The target is a YbgC/FadM family acyl-CoA thioesterase from unclassified Campylobacteraceae.

Target sequence: MKIRVYYKDTDCGGIVYHARYLDFCEMARSELFFSRGKSPTRDGCHFAIKKIEADYIAPAKLGEMLEVRTQPAQIKHTSFSLHHEIYRDEKLLFAMDIVLVNLCQDGRPHAIHEEDRAFFKQLMA

Starting nanobody binder, numbered sequentially along the chain: QVQLVESGGGLVQVGGSLRLSCVVSGSDFSRWVIGWYRQAPGKRREMVADISSKGYPRYAGSVKGRFTISRDNAKKTSYLQMNNVKPEDTGVYYCRLIGPDVYWGQGTQVTVSS

Here is the predicted structure of the unmutated complex.
């Protein structure tokens, strides 16, 4: 997924604000569903972040074109993990590992629906 | 100074196997992406495989199921296991280190013979 850096993404020092990298990754992982006519929500459930581990390698600046790569890593009973990387001109700027949990209306983790499990397995193949 | 040294190239028969190695020095290898690219005569250099710092591989469609990329962060080395090789696998294989800067190795020749 390609994203341009705009003024709203930068801090007063002219570089991308650290939280914006997380938003870029969220847009990319949601686009895995939307670009395929699917939804990341199902039957009152959604995938909530449980854990983030991020590495800020080099800064991005106003006007730069970024590429976000999203790679499913592991799928468990109620959770799955993703690896995100952000590039500028094939140079690595940011890497992140996240764990997401299928969270439903009762505020508790539930088993990932078989349709979503099959979808993630296809992305992993 | 960052250096990438490929080895393990050579002549291999169709259907055979070959293992390439890329040793990296002078960098924080464990944080970076490392990949293998190849170039046949008269063709563009193309991605074969890469592997993230956490060990998540990606493959070109033409090699998926036949080639396996791996990395050993302790030895600062990436491996490309080439199985069931085909004539179209012939070319110069380059390793590539991708971090805040990008570095290339000098390449190793792989020749698939019938």
């Amino acid at each position: 997924m390609k994203i341009r850096v705009y003024y709203k993404d930068t801090d007063c020092g002219g570089i991308v604000y650290h939280a914006r990298y997380l938003d870029f990754c969220e847009m990319a992982r949601s686009e895995l569903f939307f670009s395929r006519g699917k939804s990341p929500t199902r039957d009152g459930c959604h995938f909530a972040i449980k854990k983030i581990e991020a590495d800020y390698i080099a800064p991005a600046k106003l006007g730069e074109m970024l590429e976000v790569r999203t790679q499913p890593a592991q799928i468990k009973h109620t959770s799955f993990s993703l690896h995100h990387e952000i590039y500028r001109d094939e140079k690595l700027l940011f890497a992140m590992d996240i764990v997401l949990v299928n969270l439903c209306q009762d505020g508790r983790p539930h088993a990932i629906h078989e349709e979503d499990r099959a979808f993630f397995k296809q992305l992993m193949a | 100074q960052v250096q990438l040294v490929e080895s393990g190239g050579g002549l291999v028969q169709v259907g055979g196997s070959l293992r390439l190695s890329c040793v990296v020095s002078g960098s924080d290898f464990s944080r970076w992406v490392i990949g293998w690219y190849r170039q046949a005569p008269g063709k563009r250099r193309e991605m074969v495989a890469d592997i993230s710092s956490k060990g998540y591989p990606r493959y070109a469609g033409s090699v998926k199921g036949r080639f396996t990329i791996s990395r050993d962060n302790a030895k600062k080395t990436s491996y490309l296991q080439m199985n069931n090789v085909k004539p179209e696998d012939t070319g110069v294989y380059y390793c590539r280190l991708i971090g805040p800067d990008v570095y290339w190795g000098q390449g190793t020749q792989v020749t698939v013979s019938s």

All structures and outcomes here are computed from predictions of the binding interface; none is measured.

## Pro100→Ala

Is binding to the target preserved in the Pro100→Ala mutant? No, it is predicted to fall, so the starting design remains the parent, the best design so far. In the binder's CDR3, proline rests against target Ile57, which alanine only grazes. A new salt bridge from binder Asp101 to target Lys91 apparently cannot compensate in this parent.

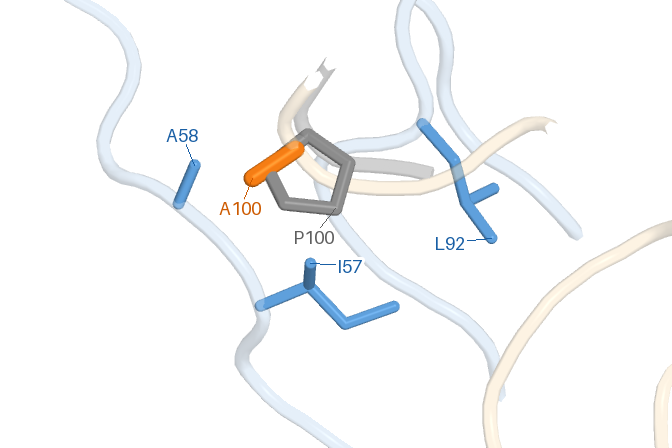
Pro100→Ala, with the old side chain gray, the new one orange, and target Ile57, Ala58 and Leu92 blue. These views use one predicted model apiece and draw its polar contacts as dashes; the text goes by what most predictions agree on, which may be fewer bonds.

## Lys54→Arg

Is the Lys54→Arg mutant a weaker or stronger partner? Apparently neither in the prediction, and the parent stays. Both CDR2 side chains form salt bridges with target Glu53 and Asp97. Arginine adds packing against target His83 and Asp97, and CDR3 gains contacts with target Lys91, but binder Trp32 leaves target Ile57, perhaps cancelling the gains.

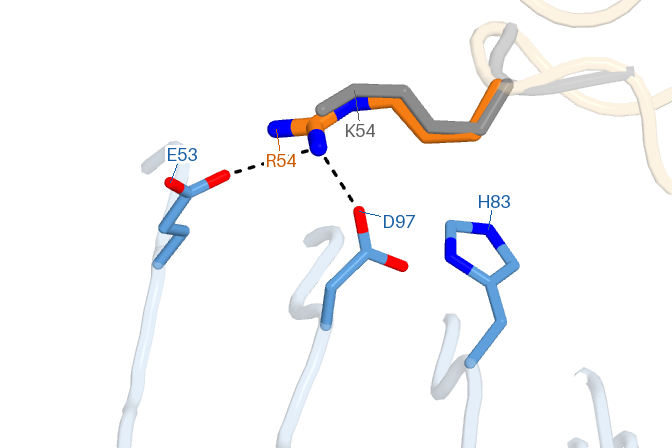
Lys54→Arg beside target Glu53, His83 and Asp97.

## Val33→Phe

Does Val33→Phe weaken or strengthen the association with the target? It greatly weakens the predicted association and is dropped. This CDR1 valine only brushes target Glu85, Tyr87 and Leu92. With phenylalanine the binder cannot be placed reliably, suggesting that light contact need not mean room for a ring.

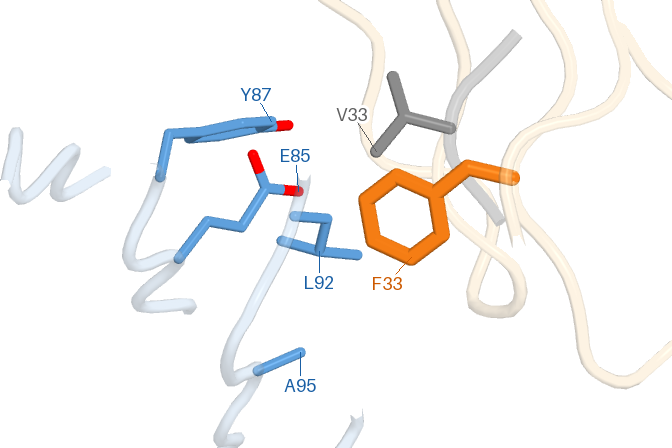
Val33→Phe near target Glu85, Tyr87, Leu92 and Ala95.

## Ile34→Val and Ser52→Tyr

Is binding preserved with Ile34→Val and Ser52→Tyr? Preserved and improved, by prediction, and this mutant becomes the parent. In CDR2, serine packs against target His83, while tyrosine also reaches target Ala95. Binder Tyr56 gains packing and a hydrogen bond with target Asp97. Position 34 in CDR1 makes no lasting contact either way. The ring plausibly covers more of the target's strands, though the two mutations' effects cannot be separated.

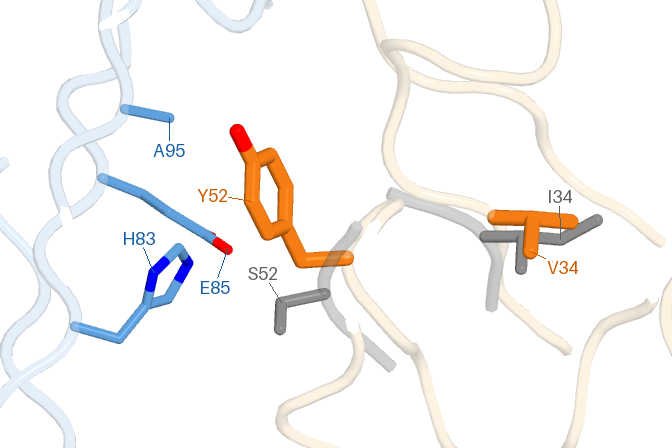
Ser52→Tyr and Ile34→Val with target His83, Glu85 and Ala95.

## Val33→Tyr and Arg58→Met

Do Val33→Tyr and Arg58→Met make a weaker or stronger partner? Far weaker, the prediction suggests, and neither is kept. The parent's Val33 skims the target, while Arg58 in CDR2 lies against target Arg69 and Gln71. The mutant has no dependable placement; crowding at 33 or altered packing at 58 could be responsible.

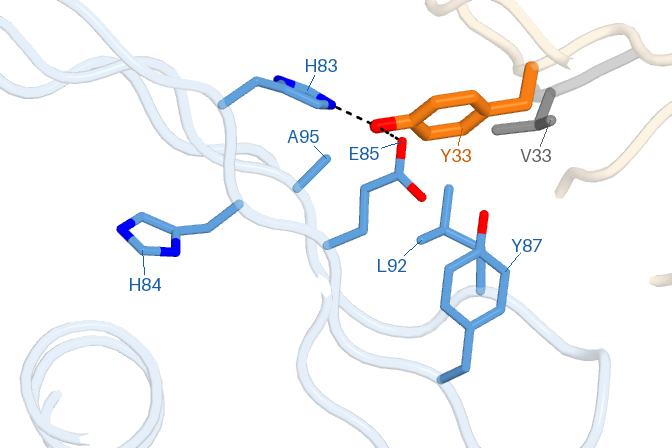
Val33→Tyr near target His83, Glu85, Tyr87 and Leu92.

## Tyr56→Asn and Ile98→Tyr

Do Tyr56→Asn and Ile98→Tyr weaken or strengthen the association? They sharply weaken it in the model, leaving the complex uncertain and the parent unchanged. Binder Tyr56 covers target Ala73, His83 and Asp97 and hydrogen-bonds to the last, a span probably beyond asparagine. In CDR3, Ile98 meets target Tyr87, where a larger ring might not fit.

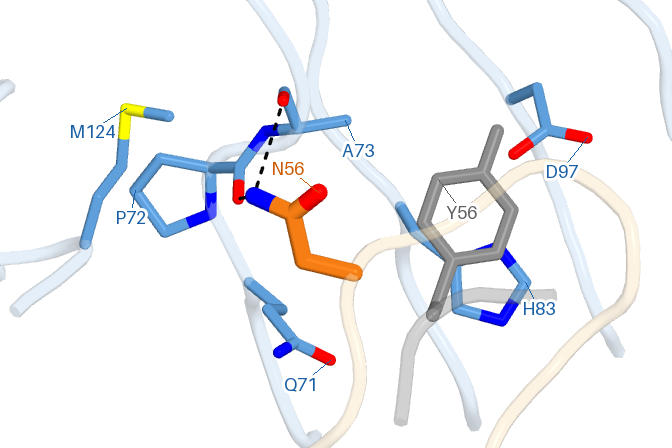
Tyr56→Asn beside target Ala73, His83 and Asp97.

## Arg58→Leu

Is binding preserved in the Arg58→Leu mutant? No, predicted binding drops steeply, and arginine stays. Removing a positive charge near target Arg69 might seem helpful, but the binder's arginine also packs against that residue and target Gln71. Leucine yields no convincing complex, perhaps because a short, branched hydrocarbon suits this polar patch poorly.

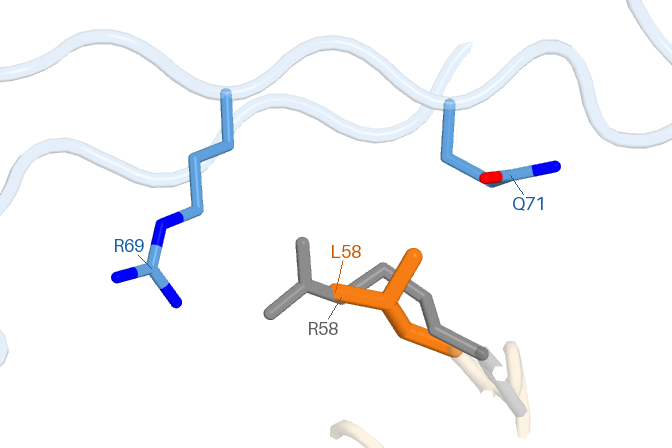
Arg58→Leu beside target Arg69 and Gln71.

## Tyr56→Phe and Arg58→Leu

Is the mutant with Tyr56→Phe and Arg58→Leu a weaker or stronger partner? Much weaker, as computed, and it is set aside without a reliable placement. Phenylalanine lacks the hydroxyl available for hydrogen bonding to target Asp97. However, Arg58→Leu alone already causes a large loss, so this says little about that hydroxyl's value.

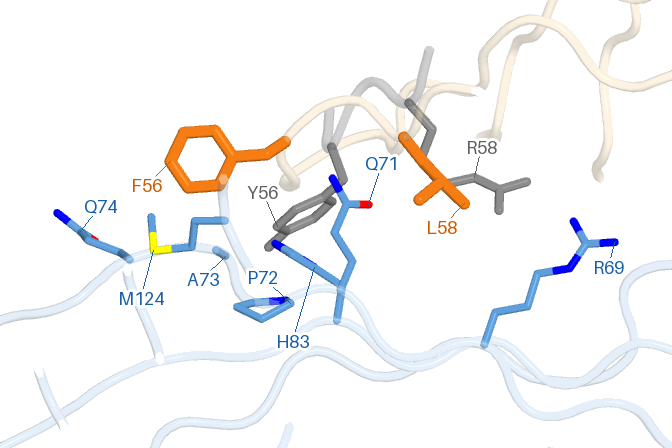
Tyr56→Phe and Arg58→Leu with target Arg69, Gln71, Ala73 and His83.

## Trp32→Asn

Does Trp32→Asn weaken or strengthen the association? It strengthens the modelled association and is carried forward. The CDR1 tryptophan leans on target Ile57, whereas asparagine just brushes target Leu92. The gains lie nearby: binder Arg31 now packs against target Asp55 and Ile57, and binder Tyr52 hydrogen-bonds to that aspartate. Removing the bulky ring may let its neighbours settle closer.

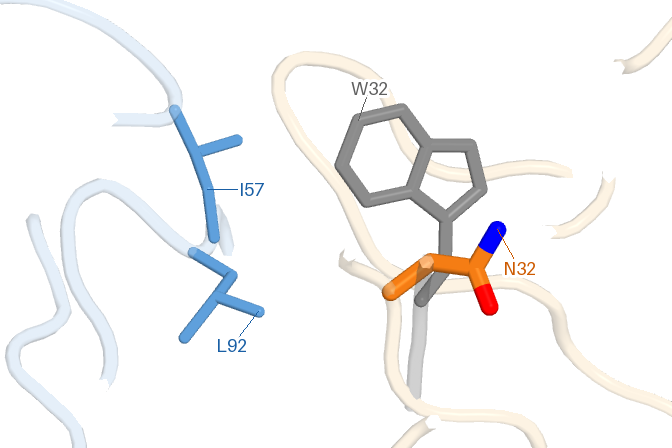
Trp32→Asn near target Ile57 and Leu92.

## Lys54→Arg and Pro100→Ala

Is binding preserved when Lys54→Arg and Pro100→Ala return together? It is predicted to improve, and both enter the parent. Lysine here pairs with target Glu53 and Asp55. Arginine keeps both salt bridges, adds one to target Asp97, and packs against target Glu53 while hydrogen-bonding to its backbone. Alanine again loosens contact with target Ile57, but binder Val102 gains packing against target Glu90.

Arginine's broad charged tip seems well suited to this acidic cluster. Still, neither mutation helps the starting design alone, so the gain may depend on their pairing or on the intervening mutations.

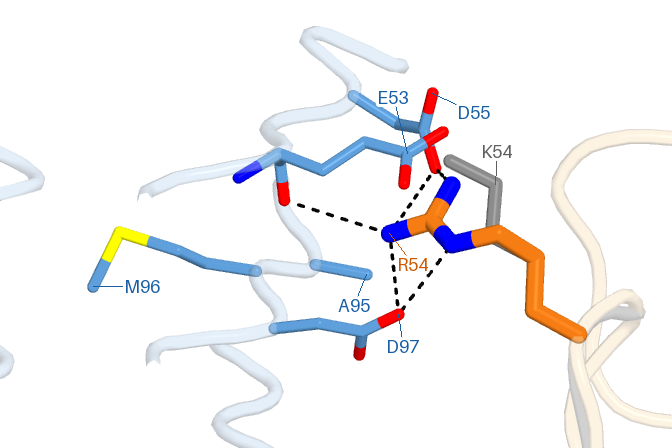
Lys54→Arg among target Glu53, Asp55 and Asp97.

## Pro57→Ile

Is the Pro57→Ile mutant a weaker or stronger partner? Far weaker, it appears from the prediction, so proline stays. The backbone of this CDR2 residue hydrogen-bonds to target Gln71. Isoleucine could in principle do likewise, yet gives no trustworthy complex. Proline's rigid ring may hold the backbone in the required shape.

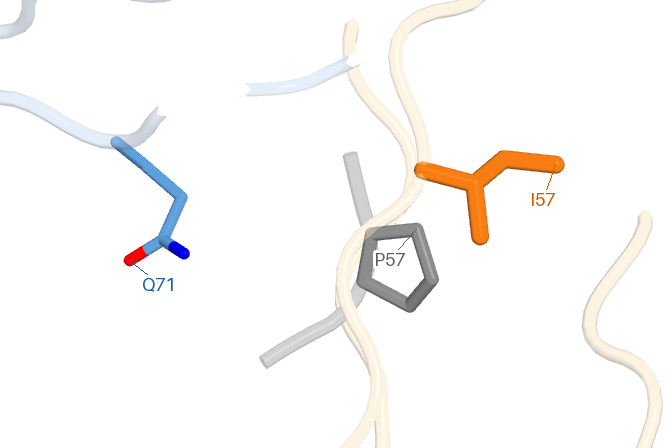
Pro57→Ile beside target Gln71.

## Arg54→Glu and Arg96→Lys

Do Arg54→Glu and Arg96→Lys weaken or strengthen the association? They severely weaken the computed association, leave the binder's position unresolved, and are discarded. Glutamate would probably be repelled by target Glu53, Asp55 and Asp97. Lysine keeps the charge of CDR3's Arg96 but may not reproduce its packing and salt bridge with target Glu90.

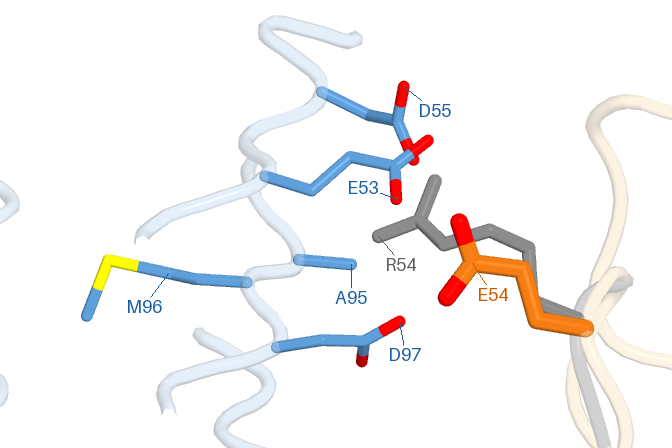
Arg54→Glu, laid onto the parent's pose, with target Glu53, Asp55 and Asp97.

## Pro57→Tyr and Ile98→Lys

Is binding preserved with Pro57→Tyr and Ile98→Lys? No, it is greatly reduced in the prediction, and the parent stands. The mutant replaces the proline bonded to target Gln71 and adds charge where isoleucine lightly touches target Tyr87, Glu90 and Leu92. Either could hurt, and the complex is too uncertain to show how.

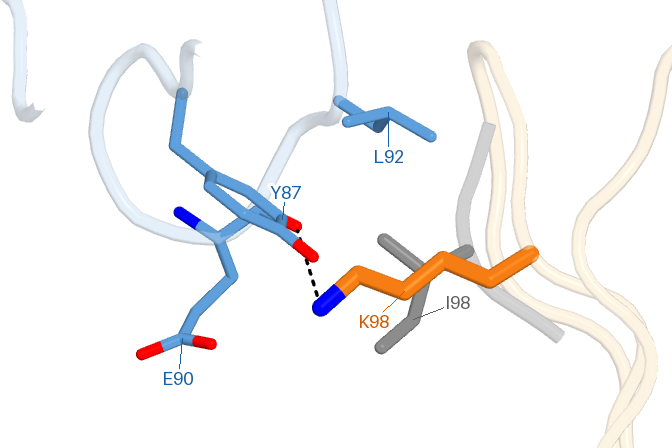
Ile98→Lys near target Tyr87, Glu90 and Leu92.

## Arg58→Lys and Arg96→Phe

Do Arg58→Lys and Arg96→Phe make a weaker or stronger partner? Much weaker, as modelled, so both arginines stay. Lysine keeps the like charge beside target Arg69 but loses packing there and at target Gln71. Phenylalanine gives up the salt bridge and packing with target Glu90. These losses seem to outweigh new contacts from binder Lys64 and Ile98 to target Met124 and Lys91, respectively.

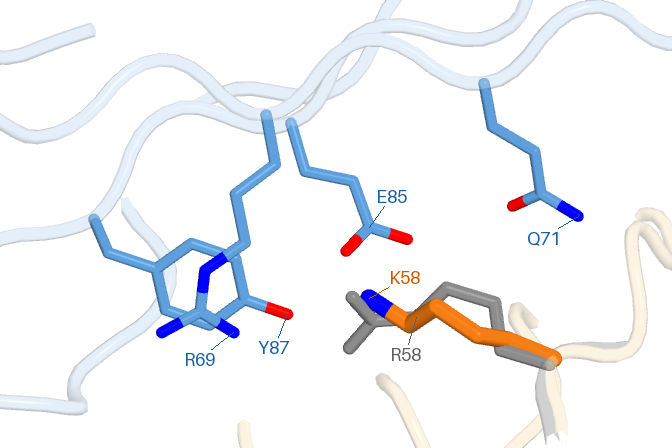
Arg58→Lys with target Arg69, Gln71, Glu85 and Tyr87.

## Asn32→Gly and Arg54→Lys

Do Asn32→Gly and Arg54→Lys weaken or strengthen the association? They are predicted to weaken it greatly, and neither is retained. Lysine bridges only to target Glu53, while glycine, like asparagine, grazes target Leu92. Binder Arg31 and Tyr52 lose packing against target Asp55 and Leu92, respectively. Reduced charge pairing and a floppier CDR1 could both contribute.

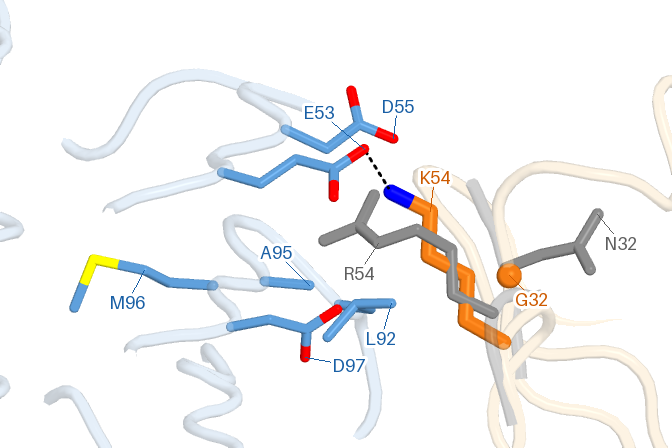
Arg54→Lys and Asn32→Gly with target Glu53, Asp55, Leu92 and Asp97.

## Tyr52→Asn and Gly99→Thr

Is binding preserved with Tyr52→Asn and Gly99→Thr? No, computed binding falls sharply, with no clear docking position, and the parent is kept. Binder Tyr52 hydrogen-bonds to target Asp55 and covers target His83, Leu92 and Ala95, probably too much for asparagine to replace. In CDR3, Gly99 bonds backbone to backbone with target Leu92, an approach that branched threonine might obstruct.

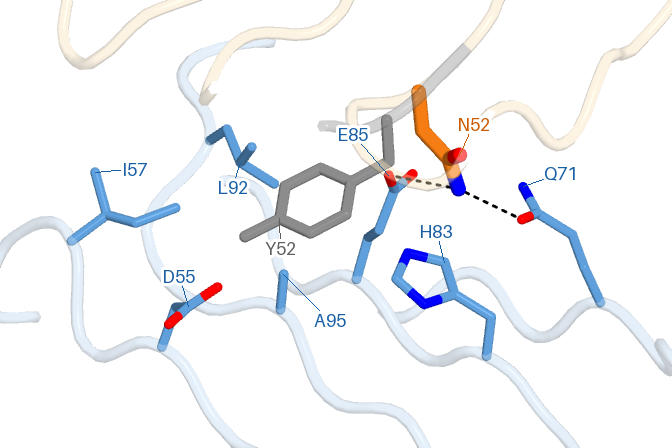
Tyr52→Asn among target Asp55, His83, Leu92 and Ala95.

## Arg58→Tyr and Val102→Ser

Is the mutant with Arg58→Tyr and Val102→Ser a weaker or stronger partner? Weaker, the model suggests, and it is not adopted. Tyrosine retains packing against target Arg69 and Gln71 without the like charge, and binder Tyr56 and Ile98 gain contacts. In CDR3, however, serine loses valine's packing against target Glu90 and Lys91, a plausible cause that this pair cannot isolate.

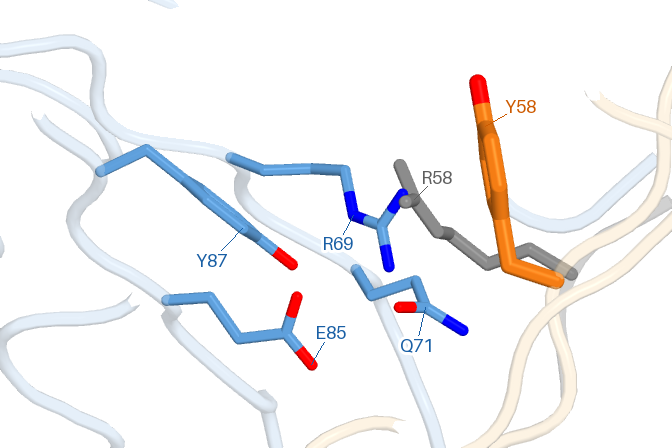
Arg58→Tyr with target Arg69, Gln71, Glu85 and Tyr87.

## Ile98→Lys

Does Ile98→Lys alone weaken or strengthen the association? It weakens the predicted association by a wide margin, and isoleucine stays. Lysine packs against target Tyr87, which isoleucine only skims in this parent, but brings positive charge close to target Arg69. Repulsion probably costs more than the packing returns.

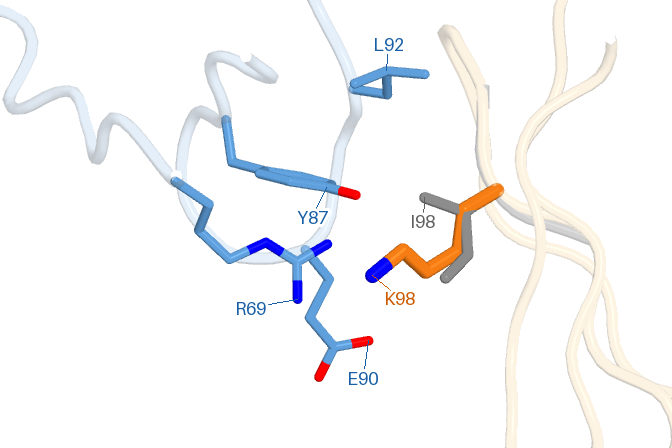
Ile98→Lys near target Arg69, Tyr87, Glu90 and Leu92.

## What the target wants

The best design combines Trp32→Asn, Ile34→Val, Ser52→Tyr, Lys54→Arg and Pro100→Ala. It is predicted to bind far better than the starting design, with a confidently modelled interface.

Final sequence: QVQLVESGGGLVQVGGSLRLSCVVSGSDFSRNVVGWYRQAPGKRREMVADIYSRGYPRYAGSVKGRFTISRDNAKKTSYLQMNNVKPEDTGVYYCRLIGADVYWGQGTQVTVSS

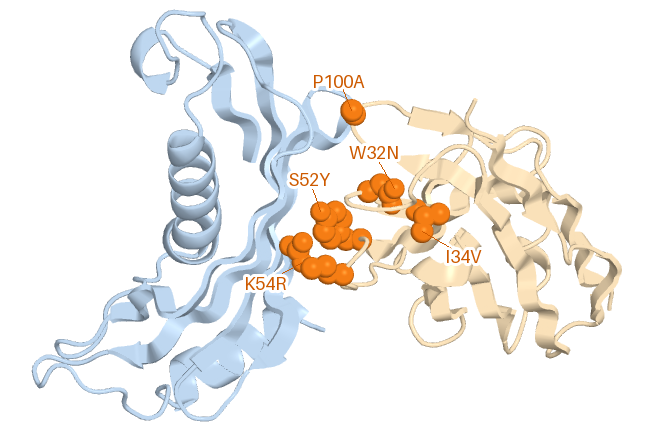
The final complex, with the target pale blue, the binder pale orange, and side chains that differ from the start as orange spheres.

The predictions favor a binder whose CDR2 carries much of the interface. Tyrosines at 52 and 56 pack around target His83 and hydrogen-bond to aspartates, while arginine at 54 spans target Glu53, Asp55 and Asp97. Proline is preferred at 57, and arginine at 58 despite the nearby target Arg69.

In CDR3, they favor Arg96 paired with target Glu90, uncharged Ile98, Gly99 against the backbone of target Leu92, and Val102 packed against target Glu90 and Lys91, though the evidence at 96, 99 and 102 comes only from double mutants. In CDR1, asparagine at 32 seems to let Arg31 pack against the target. Framework Lys64 adds a hydrogen bond to the backbone of target Ala125.

The predictions argue against aromatic rings at binder position 33, replacing Pro57, leucine at 58, lysine at 98 and, probably, negative charge at 54. They also favor retesting mutations, since those that bring nothing alone can help together in a later parent.